The target was a DUF2384 domain-containing protein from Acidobacteriota, possibly just one domain of it, with the sequence: MNAANVQIGNWLGLQPPSSETEILRIVEGRLATSVIKRLASLGLKQTEIDETVIPSRTLQHRRSRREKLTMVESDRVLRLIRIVSSAEAVYGSRERALAWLRRPNARLGDRAPLSLLQTDTGSRIVEELLVQIDEGMFL

The binder was a nanobody, numbered here sequentially rather than by an antibody scheme, and it started as: EVQLVESGGGLVQAGGSLRLSCVASGISIKDEWMAWYRQPPGNERDWVATINPVAGFYADSVKGRFTVSRDNAKNTLYLQMNSLEPEDTATYYCWDTDDVIWGQGTLVTVSS

Structure prediction before any mutation:
């Protein structure tokens, strides 16, 4: 069972998506702005959500018009859930995962992994680093 | 004021079909994530199906037998239930995931 898909299901009140097609249909349906509150329950700070998913000013604008997140913003939510879930699997707890995501990392030029999640490219770099750590987890 | 009113429940033989309706007022359901839940007698409320603007999502226990749909002109959510089994016996509720609003429910009883 894919841990990231389990978390996506739990957050959205669905059974875990079983395919990339189901994940795509979730993004195409555009997530409600209420999921931002759920990201905060993961332990993310508002400033971190602003930088990785949707700026606070834009979110307020969406809420005032009863609009949903865009498909891009929805995809960023799912990407963030996936990355936190991957870090959790590597480090054994949400707390340790977030600590790792926040800590400057020499392999990232002393940048925190979380700071790279503003772009798709940065997110791919962080995901690959987590795979490498998982594959070589010997001290 | 937002209200959700379920109807269409009743007594049905195993193998039969029913269509449940949920009429919404005070909101438009056109672009909403809407859901069906059910509460079997003496048990917890279980998720059944969700519809978003582009697709339906289903619990494994009902996949292939139930279809969620909507009629935007009537502001009505539907649950088509086919090949009903006694374990589908429950009170069925409609749910708007953003406004956290439940309807009153409609009872479905499936006899063997």
């Amino acid at each position: 069972m894919n841990a990231a898909n389990v978390q996506i299901g739990n957050w959205l009140g669905l059974q875990p998506p079983s395919s990339e097609t189901e994940i795509l249909r979730i993004v195409e349906g555009r997530l409600a702005t209420s999921v931002i509150k759920r990201l905060a329950s993961l332990g993310l700070k508002q400033t971190e959500i602003d930088e990785t998913v949707i700026p606070s000013r834009t979110l307020q604008h969406r809420r005032s018009r009863r609009e949903k997140l865009t498909m891009v913003e929805s995809d960023r939510v799912l990407r963030l859930i996936r990355i936190v879930s991957s870090a959790e699997a590597v480090y054994g707890s949400r707390e340790r995962a977030l600590a790792w995501l926040r800590r400057p990392n020499a392999r990232l030029g002393d940048r925190a992994p979380l700071s790279l999640l503003q772009t798709d490219t940065g997110s791919r770099i962080v995901e690959e680093l987590l795979v490498q750590i998982d594959e070589g987890m010997f001290l | 004021e937002v209200q959700l009113v379920e109807s269409g429940g009743g007594l049905v033989q195993a193998g039969g079909s029913l269509r449940l309706s949920c009429v919404a007022s005070g909101i438009s359901i056109k672009d909403e994530w809407m859901a069906w839940y059910r509460q079997p007698p003496g048990n917890e409320r279980d998720w059944v199906a969700t519809i978003n603007p582009v697709a339906g999502f289903y619990a494994d226990s009902v996949k292939g037998r139930f279809t969620v749909s909507r009629d935007n002109a009537k502001n009505t959510l539907y649950l088509q239930m086919n090949s009903l089994e006694p374990e589908d016996t429950a009170t069925y509720y409609c749910w708007d995931t953003d406004d956290v609003i439940w309807g009153q429910g409609t009872l479905v009883t499936v006899s063997s």

The site on the target combined helical residues, including L12, E22, R25, I26, S34, V35, K37 and R38, with loop residues such as L14, Q15, L31, A32, R66 and K68. All structures, and all verdicts on whether binding rose, fell or held, came from computation rather than measurement. Each variant was built on and compared with the best design so far, called the reference.

W33M replaced a CDR1 tryptophan that lay against target I26 and L31 and hydrogen-bonded to the backbone of R30. Computed binding was far weaker, and no reliable pose emerged. Methionine lacks both the broad ring and its NH donor, which this version of the binder may have needed.

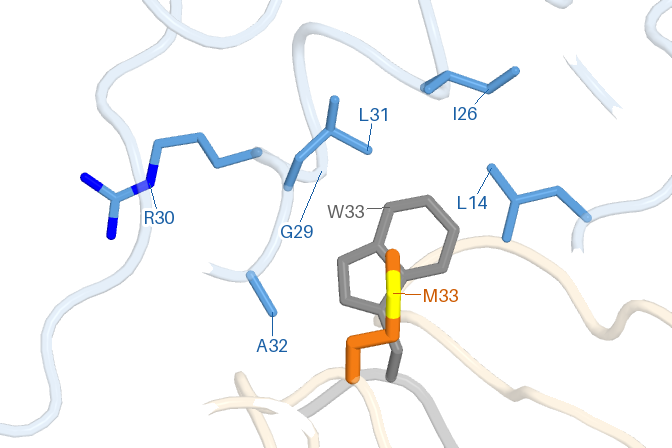
W33M near target I26, R30 and L31, with the old side chain gray, the new one orange and target residues blue. The close-ups each come from a single predicted structure, whose polar contacts are dashed; the description keeps to bonds found in a majority of the models.

W33L put a branched aliphatic residue in place of the same tryptophan, with its contacts to target I26, R30 and L31. This was predicted to hurt binding badly, and the binder could not be placed with confidence. Hydrophobicity alone apparently did not substitute for the ring in these surroundings.

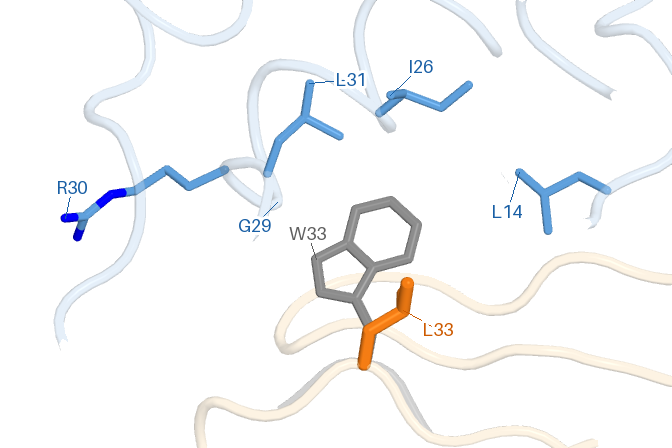
W33L overlaid on the reference pose, with target I26, R30 and L31.

E32N+W33M paired the methionine with a replacement of neighboring E32, which had no steady contact with the target. The predicted effect was favorable, and this became the reference. N32 only brushed target K68, and M33 grazed L12, I26 and K68. Binder D98 gained a backbone hydrogen bond to target S34, while binder N52 lost its packing against G29. E32N evidently made the methionine workable, perhaps by letting the loops settle differently, but it was never tested alone.

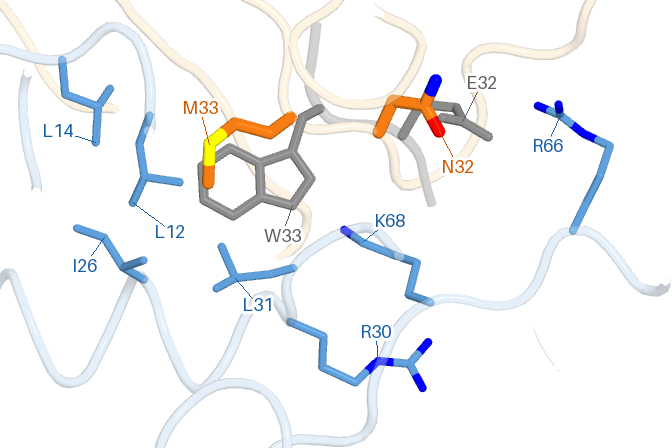
E32N+W33M with target L12, I26, L31 and K68.

D98Y replaced a CDR3 aspartate that rested on target A32, made the backbone hydrogen bond to S34 and formed a salt bridge with K68. With tyrosine, the modelled complex weakened sharply and had no dependable pose. Loss of the charge facing K68 was a likely cause, possibly compounded by bulk.

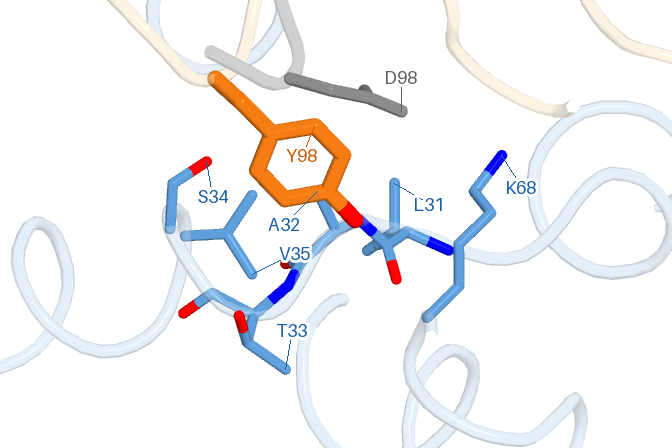
D98Y overlaid on the reference pose, with target A32, S34 and K68.

D31G+T50D altered CDR1 D31, which had a backbone hydrogen bond to target K68, and CDR2 T50, which packed against L14. Much weaker binding was computed, without a credible pose. Glycine may have loosened the loop, or aspartate may have put a charge against the leucine; the two effects could not be separated.

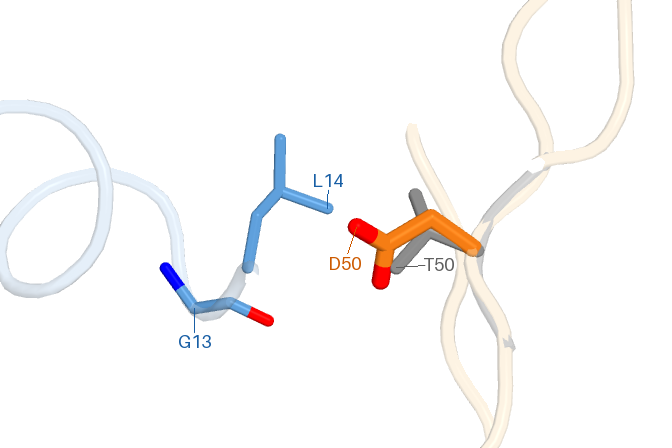
T50D overlaid on the reference pose, with target G13 and L14.

F57Y+T97P changed CDR2 F57, which lay across target E22, R25 and I26, and CDR3 T97, which lightly touched L12 and S34. The pair was predicted to do serious harm to binding, and no convincing arrangement was found. Proline could have distorted CDR3, and the added hydroxyl could have disturbed the ring's fit.

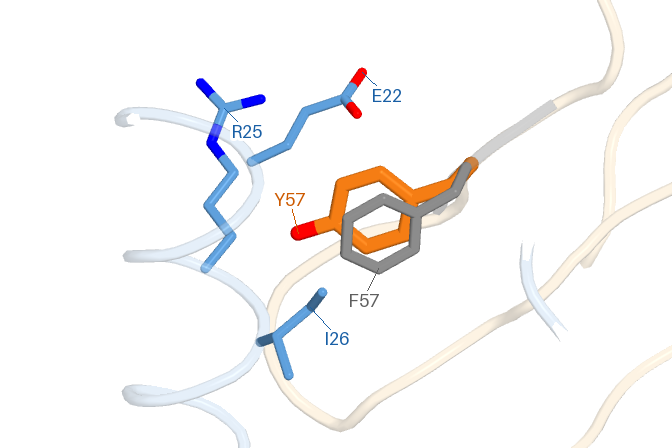
F57Y overlaid on the reference pose, with target E22, R25 and I26.

T50V swapped the hydroxyl of the threonine beside target L14 for a methyl group. The computed effect was strongly unfavorable, leaving the pose uncertain. The contacts did not explain this, since valine should suit a leucine neighbor. The hydroxyl may have supported the binder's own structure.

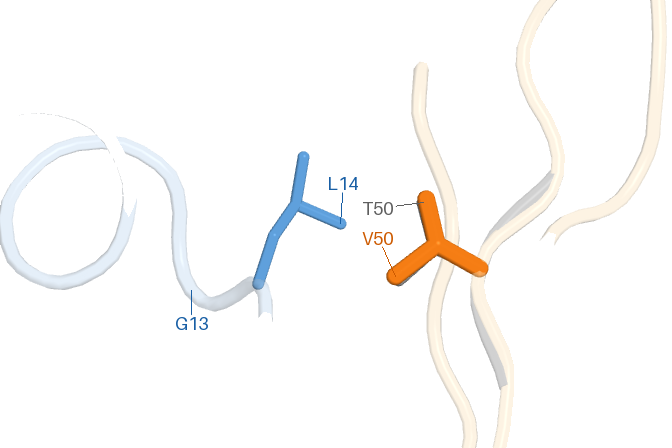
T50V overlaid on the reference pose, with target G13 and L14.

D98N kept the size of the aspartate that contacted target A32, S34 and K68, but removed its charge. As a result the predicted complex became far weaker, with no trustworthy pose. Because the shape hardly changed, this pointed to the salt bridge with K68 as the important feature.

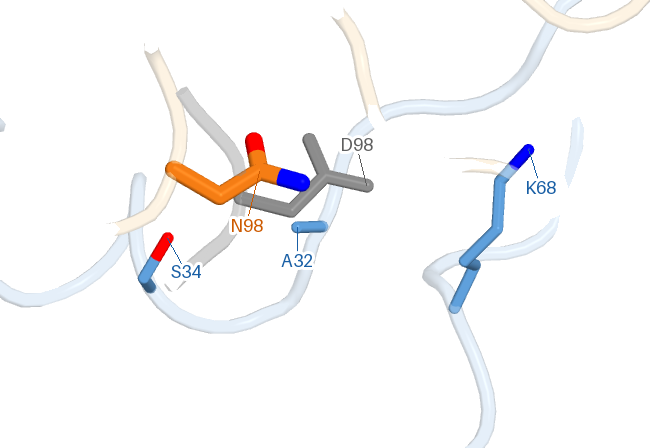
D98N with target A32, S34 and K68.

V100E replaced a CDR3 valine that only skimmed target S34. Tighter binding was computed, and the variant became the reference. E100 formed salt bridges with both K37 and R38 of the target. The longer, acidic side chain probably helped by reaching a pair of positive charges that valine could not use.

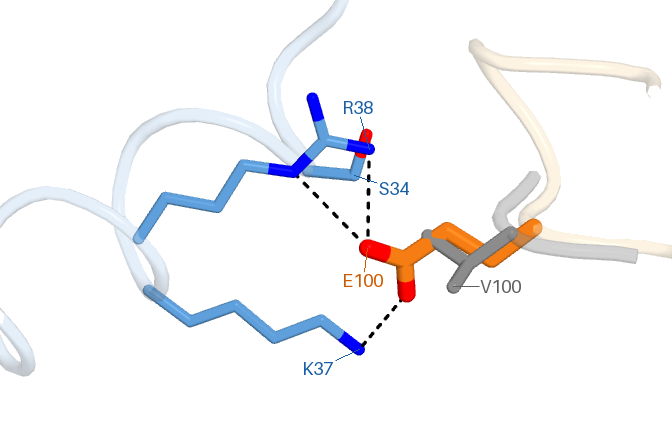
V100E with target S34, K37 and R38.

I27T+A55S made two nonpolar residues polar: CDR1 I27, in slight contact with target R66, and CDR2 A55, set against R25. In the prediction, this hurt binding greatly. T27 had no steady contact, and although S55 still met R25, binder V54 no longer did. Poorer nonpolar packing along the arginines was plausible, though neither replacement could be singled out.

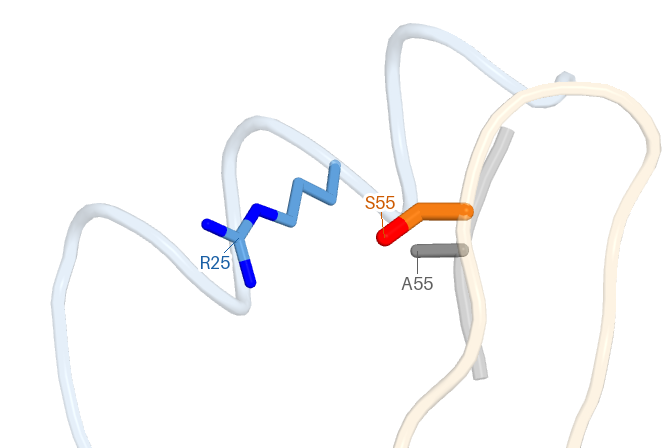
A55S with target R25.

I27V+F57E shortened the isoleucine near target R66 and put an acid in place of the ring covering E22, R25 and I26. The predicted effect was highly unfavorable, and the binder found no secure placement. Glutamate would have given up aromatic packing and approached the like-charged E22, although I27V may also have contributed.

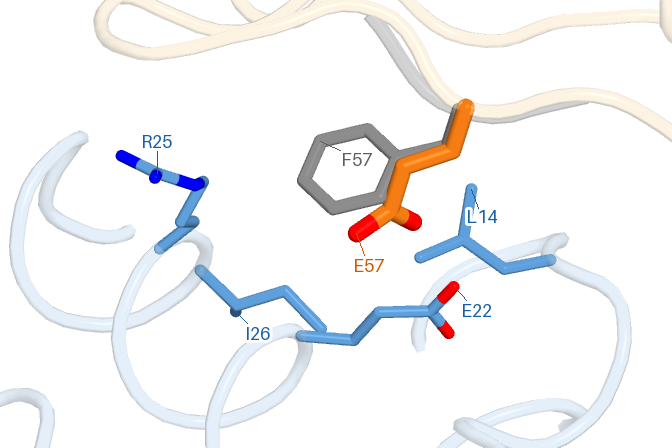
F57E overlaid on the reference pose, with target E22, R25 and I26.

T97W enlarged a CDR3 threonine whose contact in the current reference was a backbone hydrogen bond to target R38. Owing to this replacement, the modelled complex strengthened, and the variant became the reference. W97 kept that bond, added one to the backbone of L12, and packed against target L12, L14, L31, V35 and R38. The indole seemed to fill a hydrophobic patch that threonine was too small to cover, while also supplying a hydrogen-bond donor.

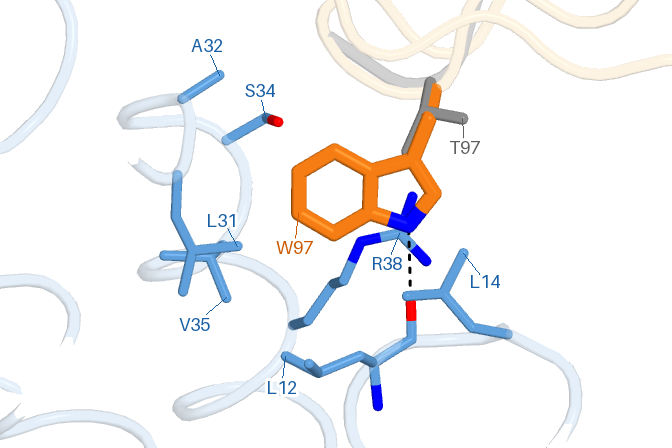
T97W with target L12, L14, L31, V35 and R38.

D98W put tryptophan at the next position, where aspartate still engaged target A32, S34 and K68. Computed binding fell steeply, and no reliable pose remained. Like tyrosine and asparagine, tryptophan could not form the salt bridge with K68, the likeliest shared explanation.

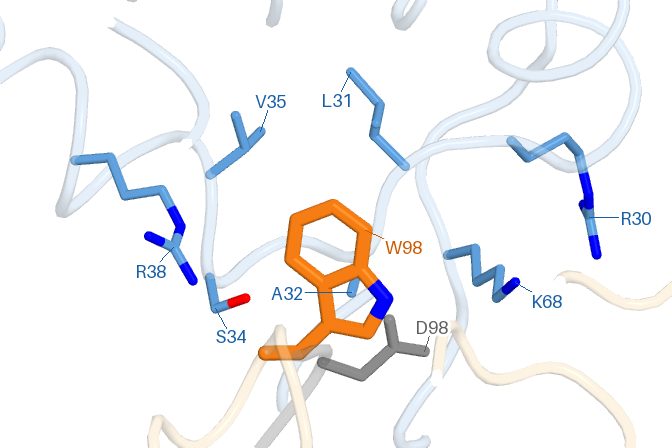
D98W overlaid on the reference pose, with target A32, S34 and K68.

N32Y placed a large ring at the CDR1 asparagine that brushed target K68. It was predicted to damage binding severely. Y32 made no steady contact with the target, so the contacts said little about why. As with the original glutamate, a longer side chain here may have suited the loop around M33 poorly.

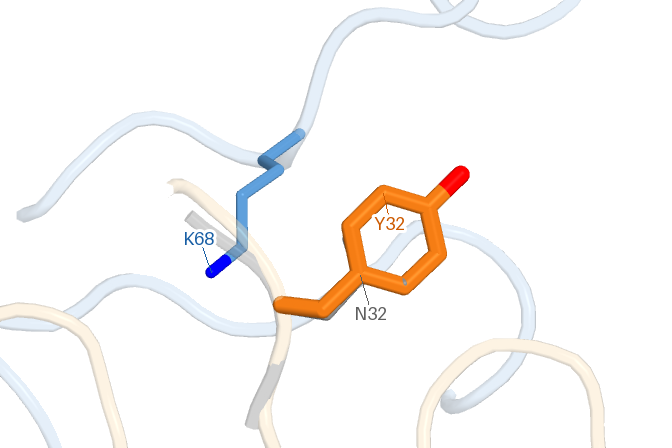
N32Y with target K68.

D99P replaced the CDR3 aspartate that formed a salt bridge with target R66. The modelled effect was very unfavorable, and the pose could not be established. Proline both removed the charge and constrained the backbone between two other salt-bridging residues, and either could have been responsible.

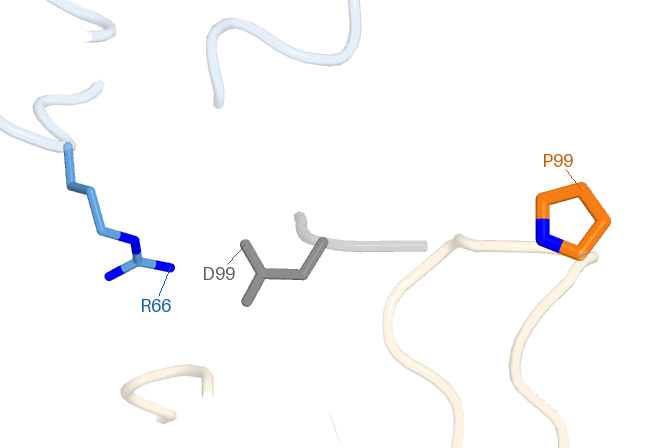
D99P overlaid on the reference pose, with target R66.

S28P introduced proline at a CDR1 serine in marginal contact with target R66. The predicted complex stayed about as strong as before, and the reference was retained. P28 touched R66 just as lightly, suggesting a peripheral position that tolerated proline without gaining from it.

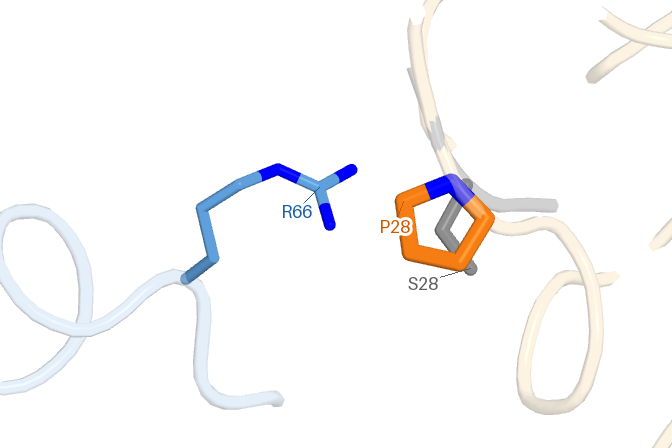
S28P with target R66.

N52S+F57M changed two CDR2 residues: N52, hydrogen-bonded to the backbone of target R25, and F57, packed against E22, R25 and I26. Far weaker binding was computed, with no well-defined pose. Serine may have been too short for the bond, and methionine lacked the flat ring, but their shares were unresolved.

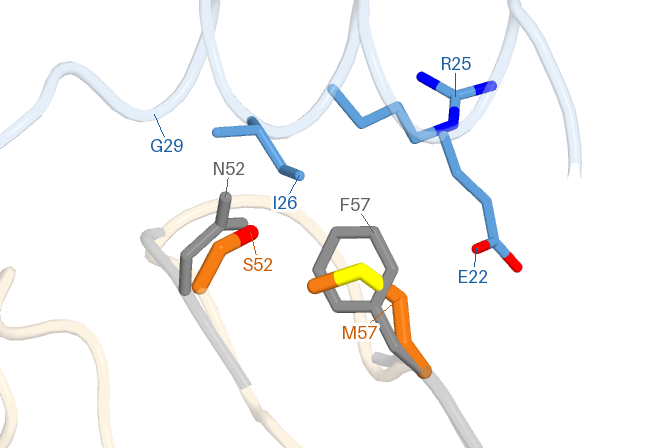
N52S+F57M overlaid on the reference pose, with target E22, R25, I26 and G29.

F57Y, this time alone, added a hydroxyl to the ring lying on target E22, R25 and I26. It was predicted to hurt binding, though less drastically than the earlier pair had. Y57 stayed against E22 and R25 but lost I26. The hydroxyl probably shifted the ring away from its nonpolar partner.

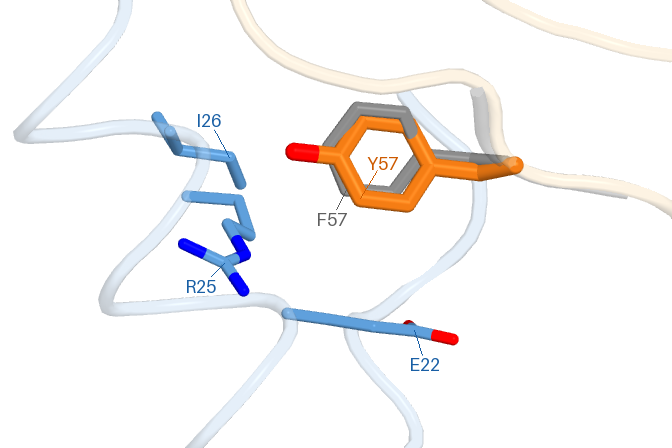
F57Y with target E22, R25 and I26.

The best design overall was E32N+W33M+T97W+V100E, with a confidently modelled interface and far better predicted binding than the start. Its sequence was: EVQLVESGGGLVQAGGSLRLSCVASGISIKDNMMAWYRQPPGNERDWVATINPVAGFYADSVKGRFTVSRDNAKNTLYLQMNSLEPEDTATYYCWDWDDEIWGQGTLVTVSS

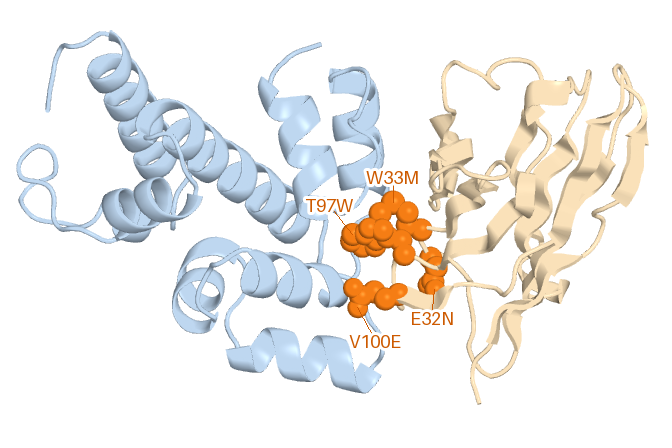
The final complex, with the target pale blue, the binder pale orange and side chains that differ from the start shown as orange spheres.

For this target, the predictions favored a CDR3 that combined one large hydrophobic anchor with a run of acids. Binder W97 covered the patch formed by target L12, L14, L31 and V35, while D98 paired with K68, D99 with R66, and E100 with K37 and R38. In CDR2 they favored keeping phenylalanine at 57 over target E22, R25 and I26, and threonine at 50. Binder N52 bonded to the backbone of R25, and the small nonpolar P53, V54 and A55 lay along target R25, E28 and G29. In CDR1, M33 ended up against target L14 but was favored only alongside N32.

The predictions argued against removing the charge at binder position 98, placing proline at 99, putting a bulky ring at 32, or making even the conservative replacements T50V and F57Y. Both single replacements that improved predicted binding were at lightly engaged CDR3 positions, where a longer side chain could reach target residues of complementary chemistry.